Researcher: A loop lysine stands out among the helical leucines and glutamate of this site on our target, a Sel1 repeat family protein. The binder is a nanobody, numbered sequentially rather than by an antibody scheme.

The target is: MKNCQQIIQLAKQGDAQSQYELGLMYELGAGVDKDLSQAFEWYQKSAQQEQAKAQYNLGIFFALGKGTKKDIIKSKQWIRRANENGYSGASIF

The starting nanobody is: QLQLVESGGGLVQAGGSMRLSCAASRNISFYIVGWHRQAPGKQRELVAKILGELTYYADSVKGRFTISRDNTKNTVYLQMNSLKVEDTAVYYCAAQYPTTGVNYWGQGTQVTVSS

Here is the predicted structure of the unmutated complex.
Amino acid sequence: MKNCQQIIQLAKQGDAQSQYELGLMYELGAGVDKDLSQAFEWYQKSAQQEQAKAQYNLGIFFALGKGTKKDIIKSKQWIRRANENGYSGASIF
Amino acid sequence: QLQLVESGGGLVQAGGSMRLSCAASRNISFYIVGWHRQAPGKQRELVAKILGELTYYADSVKGRFTISRDNTKNTVYLQMNSLKVEDTAVYYCAAQYPTTGVNYWGQGTQVTVSS
């Protein structure tokens, strides 16, 4: 149903699922040019709305310093929150 | 497509040490890389994994096994010390791209610990 243009539109309108999907698009360069800083920003917006997958991905970005400064404390906090919101990506650490 | 090749397995006496290597066909610095093992008649179980500076170990191997990585060689290692007969298994390297969940598996290497 949704194409890249529709995902971008919905994400800009505040849809948490579409913000997560736009984060993925920027991370992978799918439908947009790859941009890890943009991926981080869209994951952060989605994570702040309690989207569990975005919270996990935001935590990974902090662990690796992808699109942001490496921060292990924030990484563990976001991954824990993703788990609490039902994402069973497992605590890595 | 990511290829993973394990090496370093073989026969070792109980109490001995062994180092497994997992060579990747390209850069794996953004991947969760782990070692799993499957003993005869048992389910495959996670042994250790690494992401950046973060490591995890199963309780059964804590203090005896160490996972490490060399990103310049796209290689992850499992140092196994104080080996026990119950460590006998096929050891598999796996890599997961964490944000998509895509997994890649090696073909495995046999580790046999004799008493």
């Amino acid at each position: 149903m949704k194409n890249c243009q529709q995902i971008i539109q919905l994400a800009k309108q505040g849809d948490a699922q579409s913000q997560y999907e736009l984060g993925l698009m920027y991370e992978l360069g799918a439908g947009v040019d790859k941009d890890l800083s943009q991926a981080f920003e869209w994951y952060q917006k989605s994570a702040q709305q309690e989207q569990a997958k975005a919270q996990y991905n935001l935590g990974i970005f902090f662990a690796l310093g992808k699109g942001t400064k490496k921060d292990i404390i924030k990484s563990k906090q976001w991954i824990r929150r993703a788990n609490e919101n039902g994402y069973s990506g497992a605590s890595i650490f | 497509q990511l290829q993973l090749v394990e090496s370093g397995g073989g026969l070792v006496q109980a109490g001995g040490s062994m180092r497994l290597s997992c060579a990747a066909s390209r850069n794996i610095s953004f991947y969760i890389v782990g070692w799993h093992r499957q003993a005869p008649g048992k389910q495959r179980e996670l042994v250790a994994k690494i992401l950046g500076e973060l490591t995890y170990y199963a309780d059964s191997v804590k203090g005896r096994f160490t996972i490490s990585r060399d990103n310049t060689k796209n290689t992850v290692y499992l140092q196994m010390n104080s080996l026990k007969v119950e460590d006998t298994a096929v050891y598999y390297c796996a890599a997961q791209y964490p944000t998509t969940g895509v997994n890649y598996w090696g073909q495995g290497t046999q580790v046999t610990v004799s008493s």

Modeller: Every structure and outcome here is computed, and none is experimentally verified.

Researcher: Is P98Q, in CDR3, beneficial for engaging the target?

Modeller: No, it is predicted to be highly detrimental. Pro98 rests against target Tyr56 and Ile60, whereas glutamine only grazes the surface, and its neighbours lose hydrogen bonds to target Glu27 and Lys66. Proline's rigid ring probably shapes the loop.

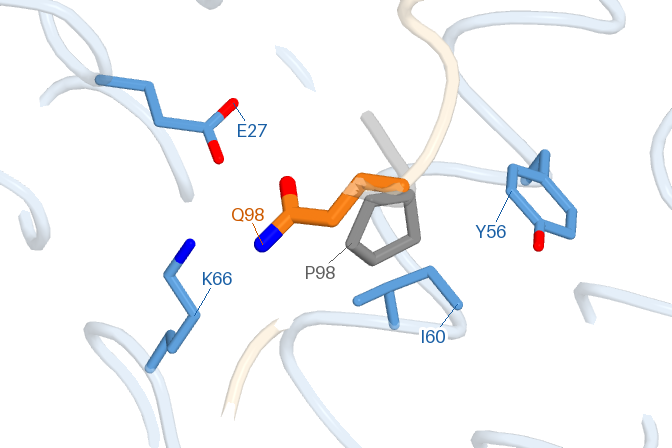
P98Q near target Glu27, Tyr56, Ile60 and Lys66, with the old side chain gray, the new orange and target residues blue. Each close-up shows one of several predicted models, with close polar atoms joined by dashes; a bond that most other predictions lack is treated as absent in the text.

Researcher: Is binding impaired by F30D, in CDR1?

Modeller: Not at all; predicted binding is enhanced. Aspartate keeps phenylalanine's contacts with target Leu64 and Lys66 and adds a salt bridge to that lysine, the likely source of the gain. This becomes the current lead.

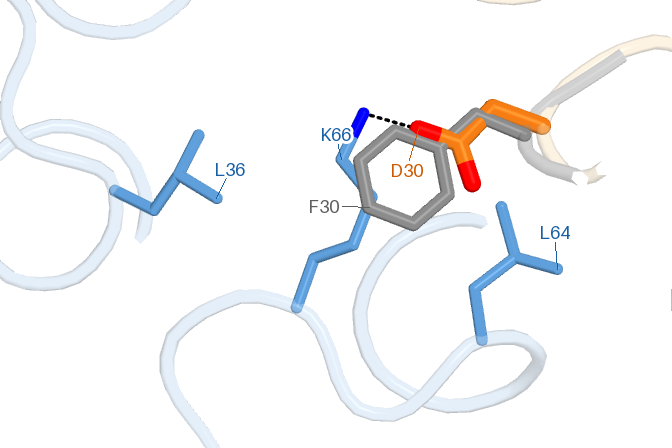
F30D beside target Leu64 and Lys66.

Researcher: What consequence does T99Y have?

Modeller: Modelled binding becomes much weaker. Tyrosine reaches target Phe61 but gives up threonine's hydrogen bond to target Glu27, while binder Tyr97 loses its bond to target Lys66. Extra bulk seems a poor trade for these bonds.

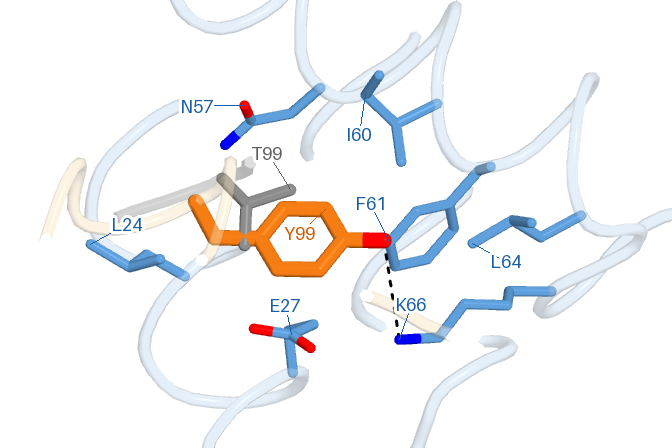
T99Y among target Glu27, Asn57, Ile60 and Phe61.

Researcher: Does L51K+L54R+T55S, in CDR2, reduce the nanobody's hold?

Modeller: Yes, the predicted hold is greatly reduced, with no reliable placement on the target. The leucines cover target Leu64 and Phe93, a greasy surface that plausibly rejects positive charges, though no substitution is isolated.

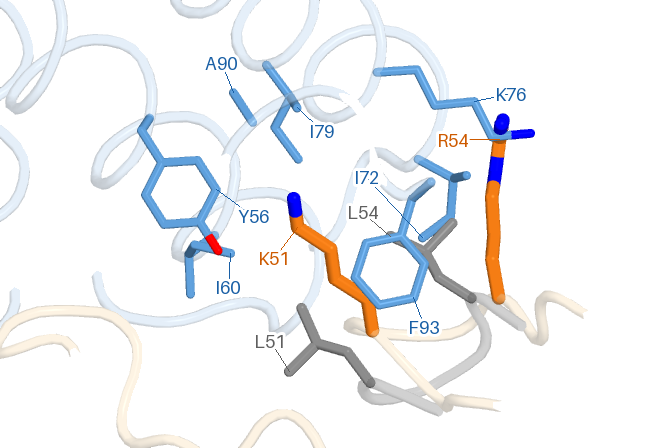
L54R and L51K, overlaid on the earlier pose, near target Ile60, Ile72, Lys76 and Phe93.

Researcher: What happens to affinity with T55I?

Modeller: Predicted affinity holds steady. Either side chain only brushes target Phe93, and new packing by neighbouring residues brings no evident benefit. The current lead keeps threonine.

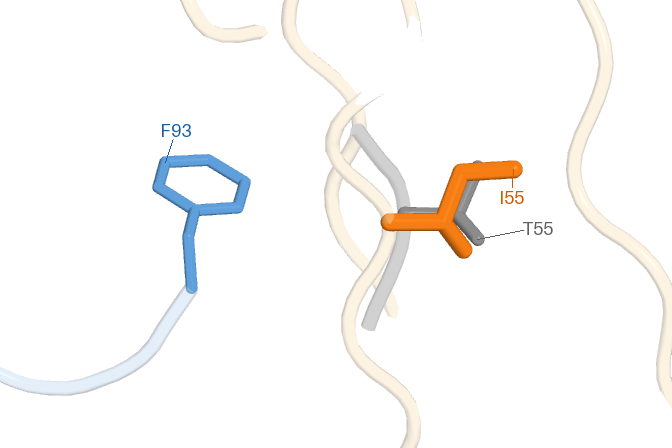
T55I beside target Phe93.

Researcher: Would D30E make binding worse or better?

Modeller: Neither, by prediction. The longer glutamate preserves the salt bridge to target Lys66, suggesting that charge matters more than reach. Asp30 stays.

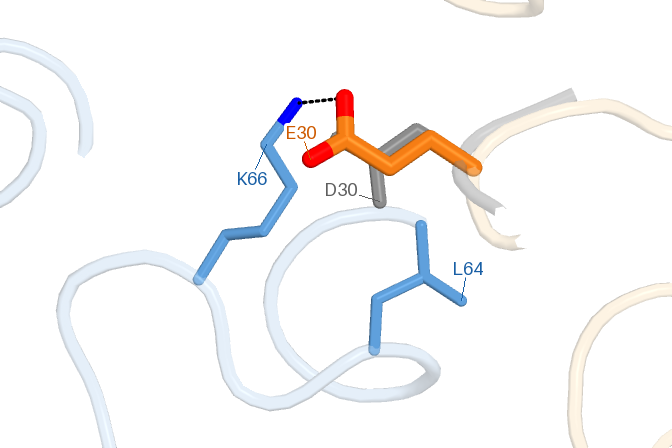
D30E beside target Leu64 and Lys66.

Researcher: Can G52V+Y56F+Y97F be regarded as beneficial?

Modeller: No, the step is predicted to be detrimental. Val52 skims the target and Phe56 leans on target Ile92, but Phe97 lacks the hydroxyl that bonds to target Glu27 and Lys66. That loss is a plausible cause, although the substitutions come together.

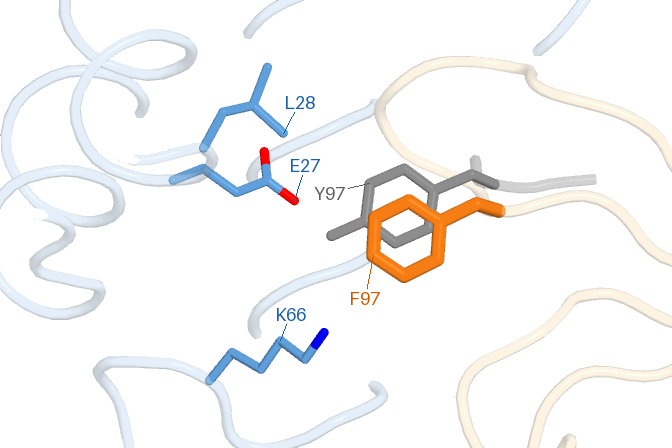
Y97F near target Glu27, Leu28 and Lys66.

Researcher: Does I28T+T55I+Q96E impair binding?

Modeller: No, computed binding is enhanced, and this becomes the current lead. Binder positions 28 and 96 make no lasting contact before or after, and 55 still brushes target Phe93. Packing appears at target Ala63 and Ile72, but losses include binder Glu53's salt bridge to target Lys70. The contacts leave the gain unexplained, and T55I alone is neutral.

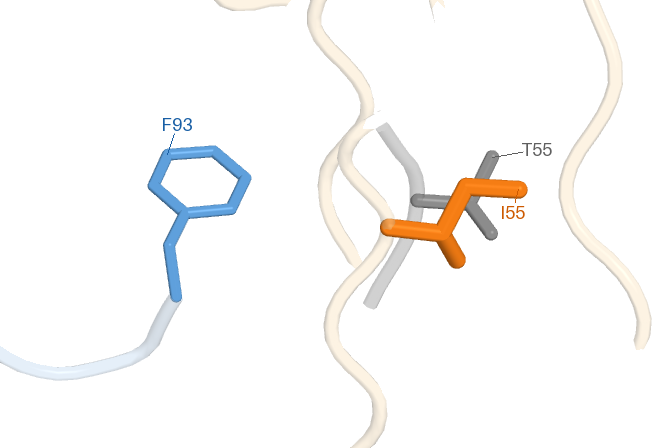
T55I next to target Phe93.

Researcher: What does K49L+E53F+Y97H do to binding?

Modeller: Predicted binding becomes far weaker, and no dependable arrangement emerges. The step replaces Lys49 against target Ile92 and Phe93, Glu53 against target Ile72, and the hydrogen-bonding Tyr97, so blame cannot be assigned.

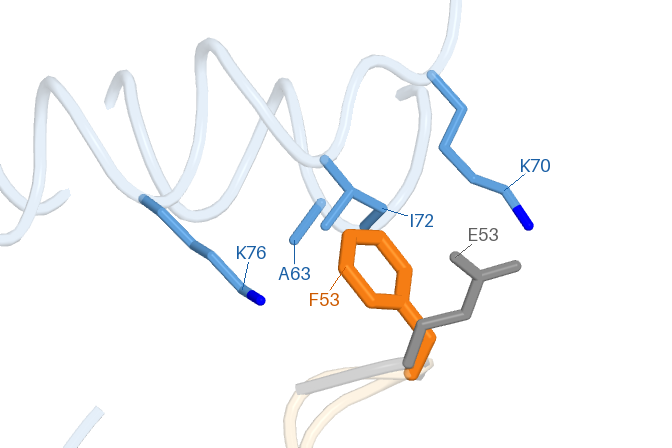
E53F, overlaid on the earlier pose, near target Ala63, Lys70, Ile72 and Lys76.

Researcher: Does G52A loosen the hold?

Modeller: No, the modelled hold is unaffected. Glycine makes no stable contact, and the added methyl merely skims target Ala63, Leu64 and Lys70. Binder Glu53 regains its salt bridge without apparent benefit, and Gly52 stays.

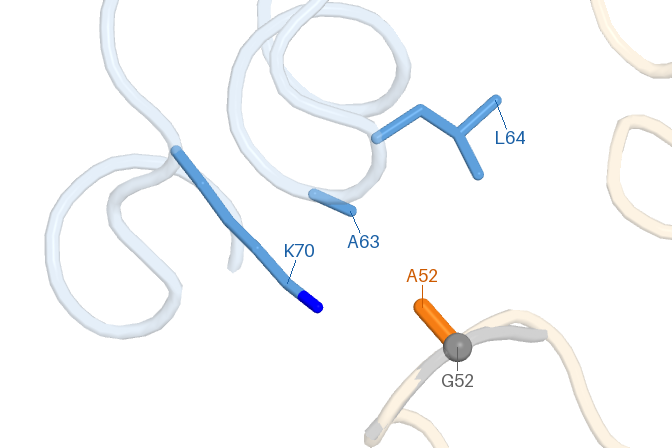
G52A near target Ala63, Leu64 and Lys70.

Researcher: How does affinity respond to S29G+E53T+Y97I?

Modeller: Predicted affinity falls sharply. Position 29 remains peripheral, Thr53 eases off target Ile72, and Ile97 loses tyrosine's bonds to target Glu27 and Lys66. Binder Asp30's salt bridge also goes, so disruption around that lysine is a likely contributor.

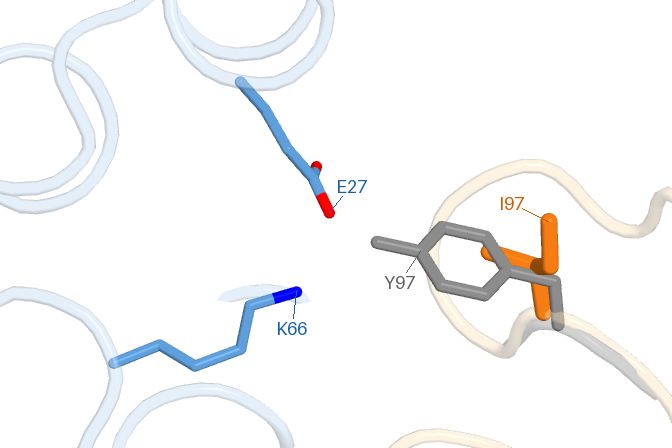
Y97I near target Glu27 and Lys66.

Researcher: Would I32L+E53D+Y56F make a worse binder or a better one?

Modeller: Worse, as modelled. Each keeps its target partner, respectively Phe93, Ile72 and Ile92, and only binder Lys49's contact with target Phe93 disappears. The contacts say little about why these conservative changes hurt.

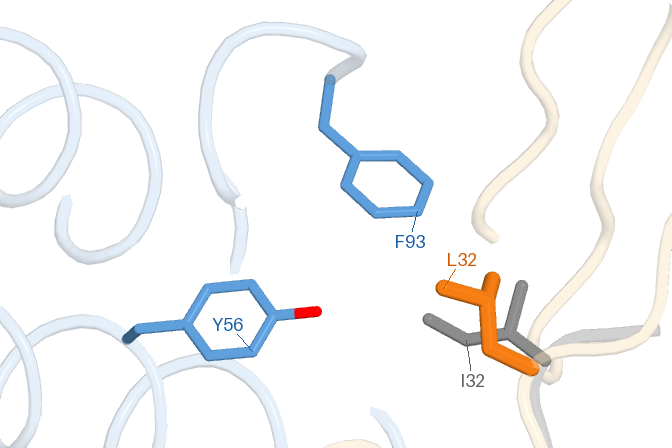
I32L near target Tyr56 and Phe93.

Researcher: Is Y56R+E96Q+Y97T beneficial for engagement?

Modeller: No, it is expected to be detrimental. Arg56 trades packing against target Ile92 for a bond to its backbone and contact with target Phe93, while position 96 stays off the interface. Thr97 seems too short to replace tyrosine's hydrogen bonds, which may outweigh those additions.

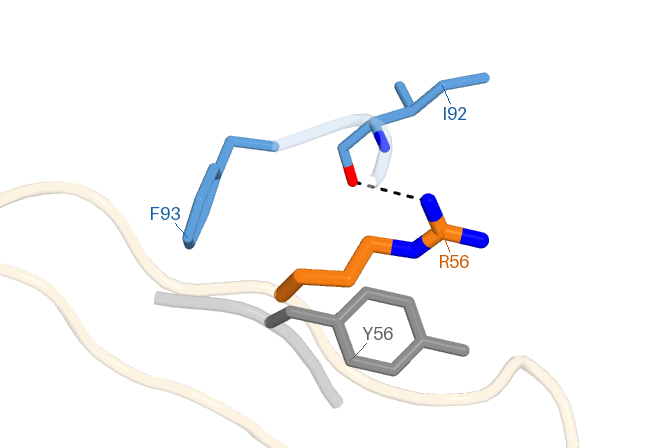
Y56R beside target Ile92 and Phe93.

Researcher: Is binding impaired by I55V+Y56R+P98L?

Modeller: Yes, severely, in the prediction. Val55 stays marginal and Arg56 again bonds to the target backbone. Leu98 exchanges target Tyr56 for Asn57, and its neighbours lose hydrogen bonds to target Glu27 and Lys66. The resemblance to P98Q suggests a disturbed CDR3.

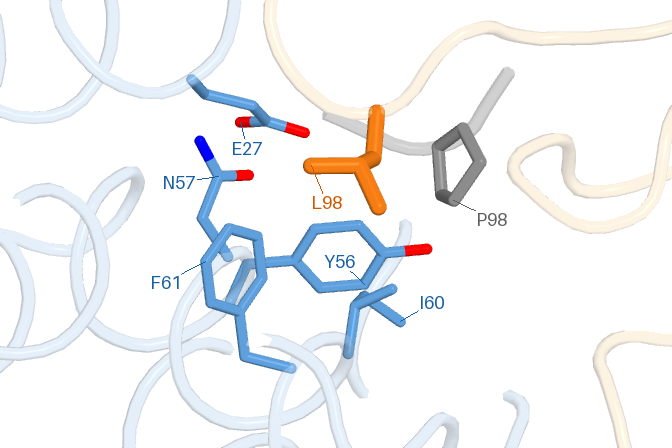
P98L among target Glu27, Tyr56, Asn57 and Ile60.

Researcher: What consequence does L54I+Y56N+G101R have?

Modeller: Predicted binding becomes stronger, making this the current lead. Ile54 keeps target Ile72 and Phe93 and trades Ala63 and Lys76 for Ile92. The smaller Asn56 touches only lightly, while Arg101 reaches target Gly89, which glycine does not. Binder Ile32 and Leu51 now meet target Ile92, and binder Lys49 bonds to the backbone of target Ser91. Together, the substitutions may seat the target's tail better.

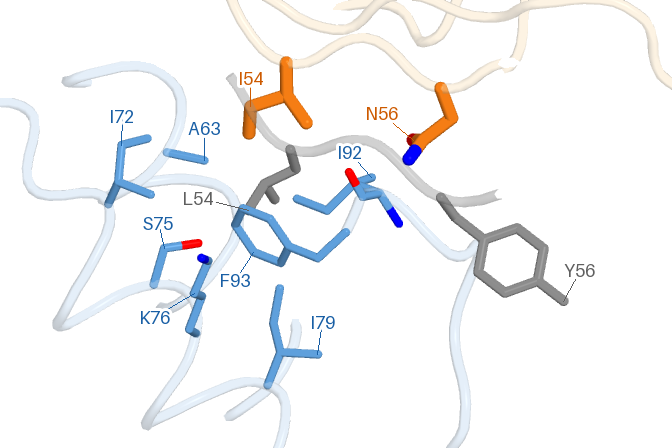
L54I and Y56N near target Ile72, Lys76, Ile92 and Phe93.

Researcher: Does I54V+N56G+T99Y reduce the hold?

Modeller: Yes, the computed hold is much reduced, and the nanobody shifts. Val54 loses target Ile92, while position 56 remains marginal. Tyr99 bonds to target Lys66 instead of Glu27, and binder Asp30 loses its salt bridge. T99Y is the main suspect, being harmful alone.

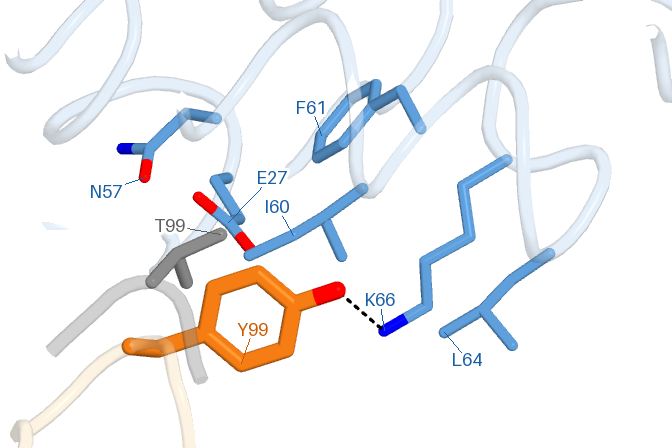
T99Y among target Glu27, Ile60, Phe61 and Lys66.

Researcher: What happens to affinity with D30W+P98M+R101M?

Modeller: Expected affinity falls steeply. Trp30 still lies against target Leu64 and Lys66 but cannot form the salt bridge. Met98 adds contact with target Tyr56 yet lacks proline's constraint, and Met101 only grazes target Gly89. Any of these could contribute.

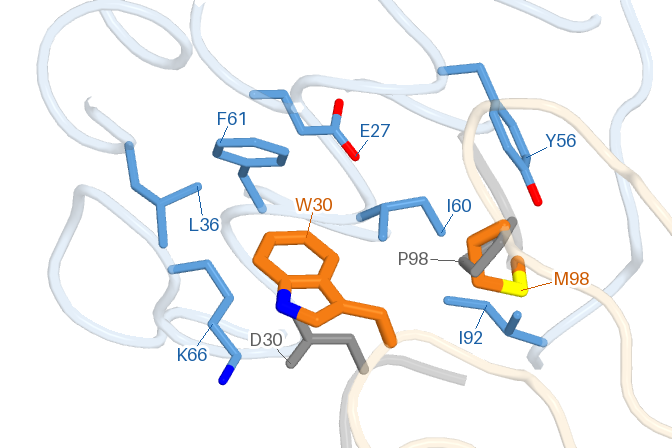
D30W and P98M near target Glu27, Tyr56, Ile60 and Lys66.

Researcher: Would Y97K make binding worse or better?

Modeller: Far worse, by prediction. Tyrosine's bonds to target Glu27 and Lys66 vanish, lysine finds no steady partner, and the nanobody moves. Lysine could in principle pair with the glutamate, but target Lys66 may repel it.

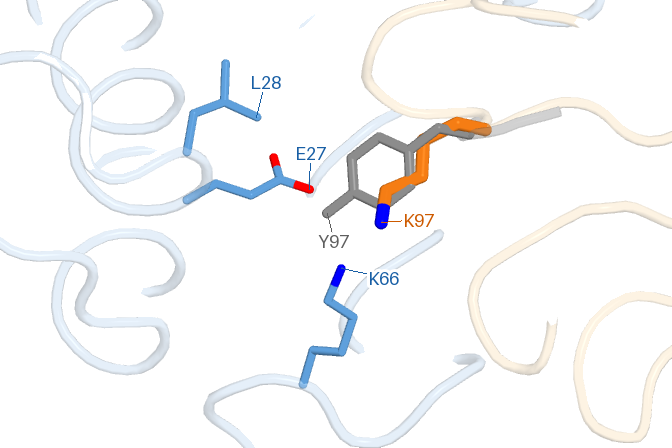
Y97K near target Glu27, Leu28 and Lys66.

Researcher: Can P98M alone be regarded as beneficial?

Modeller: No, it is predicted to be strongly detrimental. Methionine keeps target Ile60, reaches target Lys66 and bonds through its backbone to target Tyr56, yet binder Tyr97 loses its bond to that lysine. Proline's value again seems to lie in positioning its neighbours.

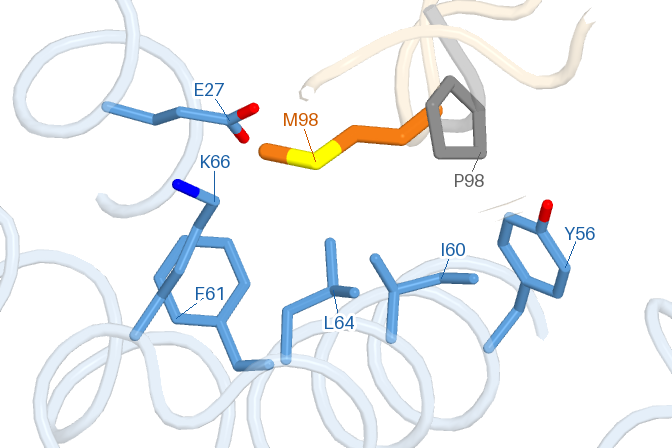
P98M among target Glu27, Tyr56, Ile60 and Lys66.

Researcher: Which variant ranks highest overall?

Modeller: The one carrying I28T+F30D+L54I+T55I+Y56N+Q96E+G101R, which has a confidently modelled interface and is predicted to bind far better than the start.

Its sequence is: QLQLVESGGGLVQAGGSMRLSCAASRNTSDYIVGWHRQAPGKQRELVAKILGEIINYADSVKGRFTISRDNTKNTVYLQMNSLKVEDTAVYYCAAEYPTTRVNYWGQGTQVTVSS

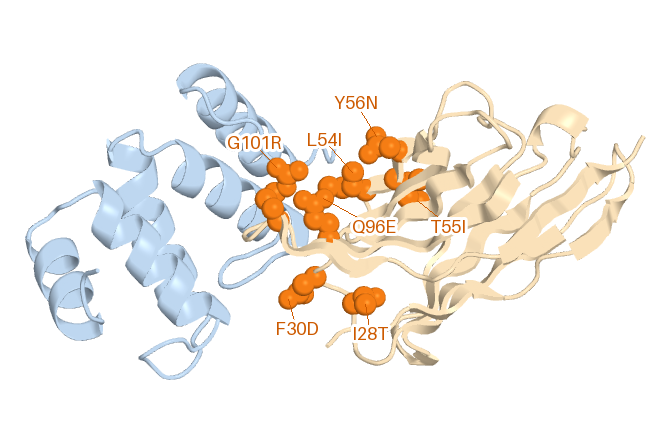
The final complex, with the target pale blue, the binder pale orange and side chains differing from the start as orange spheres.

Researcher: What does this target want from a binder?

Modeller: The predictions favor a polar network around target Glu27 and Lys66: an acidic residue at binder position 30, Tyr97 bonding to both, compact Thr99 bonding to the glutamate, and Pro98 between them on target Ile60. They also favor aliphatic side chains at binder positions 32, 51 and 54 against target Leu64, Ile72, Ile92 and Phe93. Ile54, Asn56 and Arg101 are supported only as a group, as are Thr28, Ile55 and Glu96.

Modest changes at binder positions 52 and 55 appear tolerated. The predictions argue against replacing Tyr97 or Pro98, putting a bulky ring at 99, or making 51 and 54 positively charged together. New contacts seem to count for little when they cost the hydrogen bonds to target Glu27 and Lys66.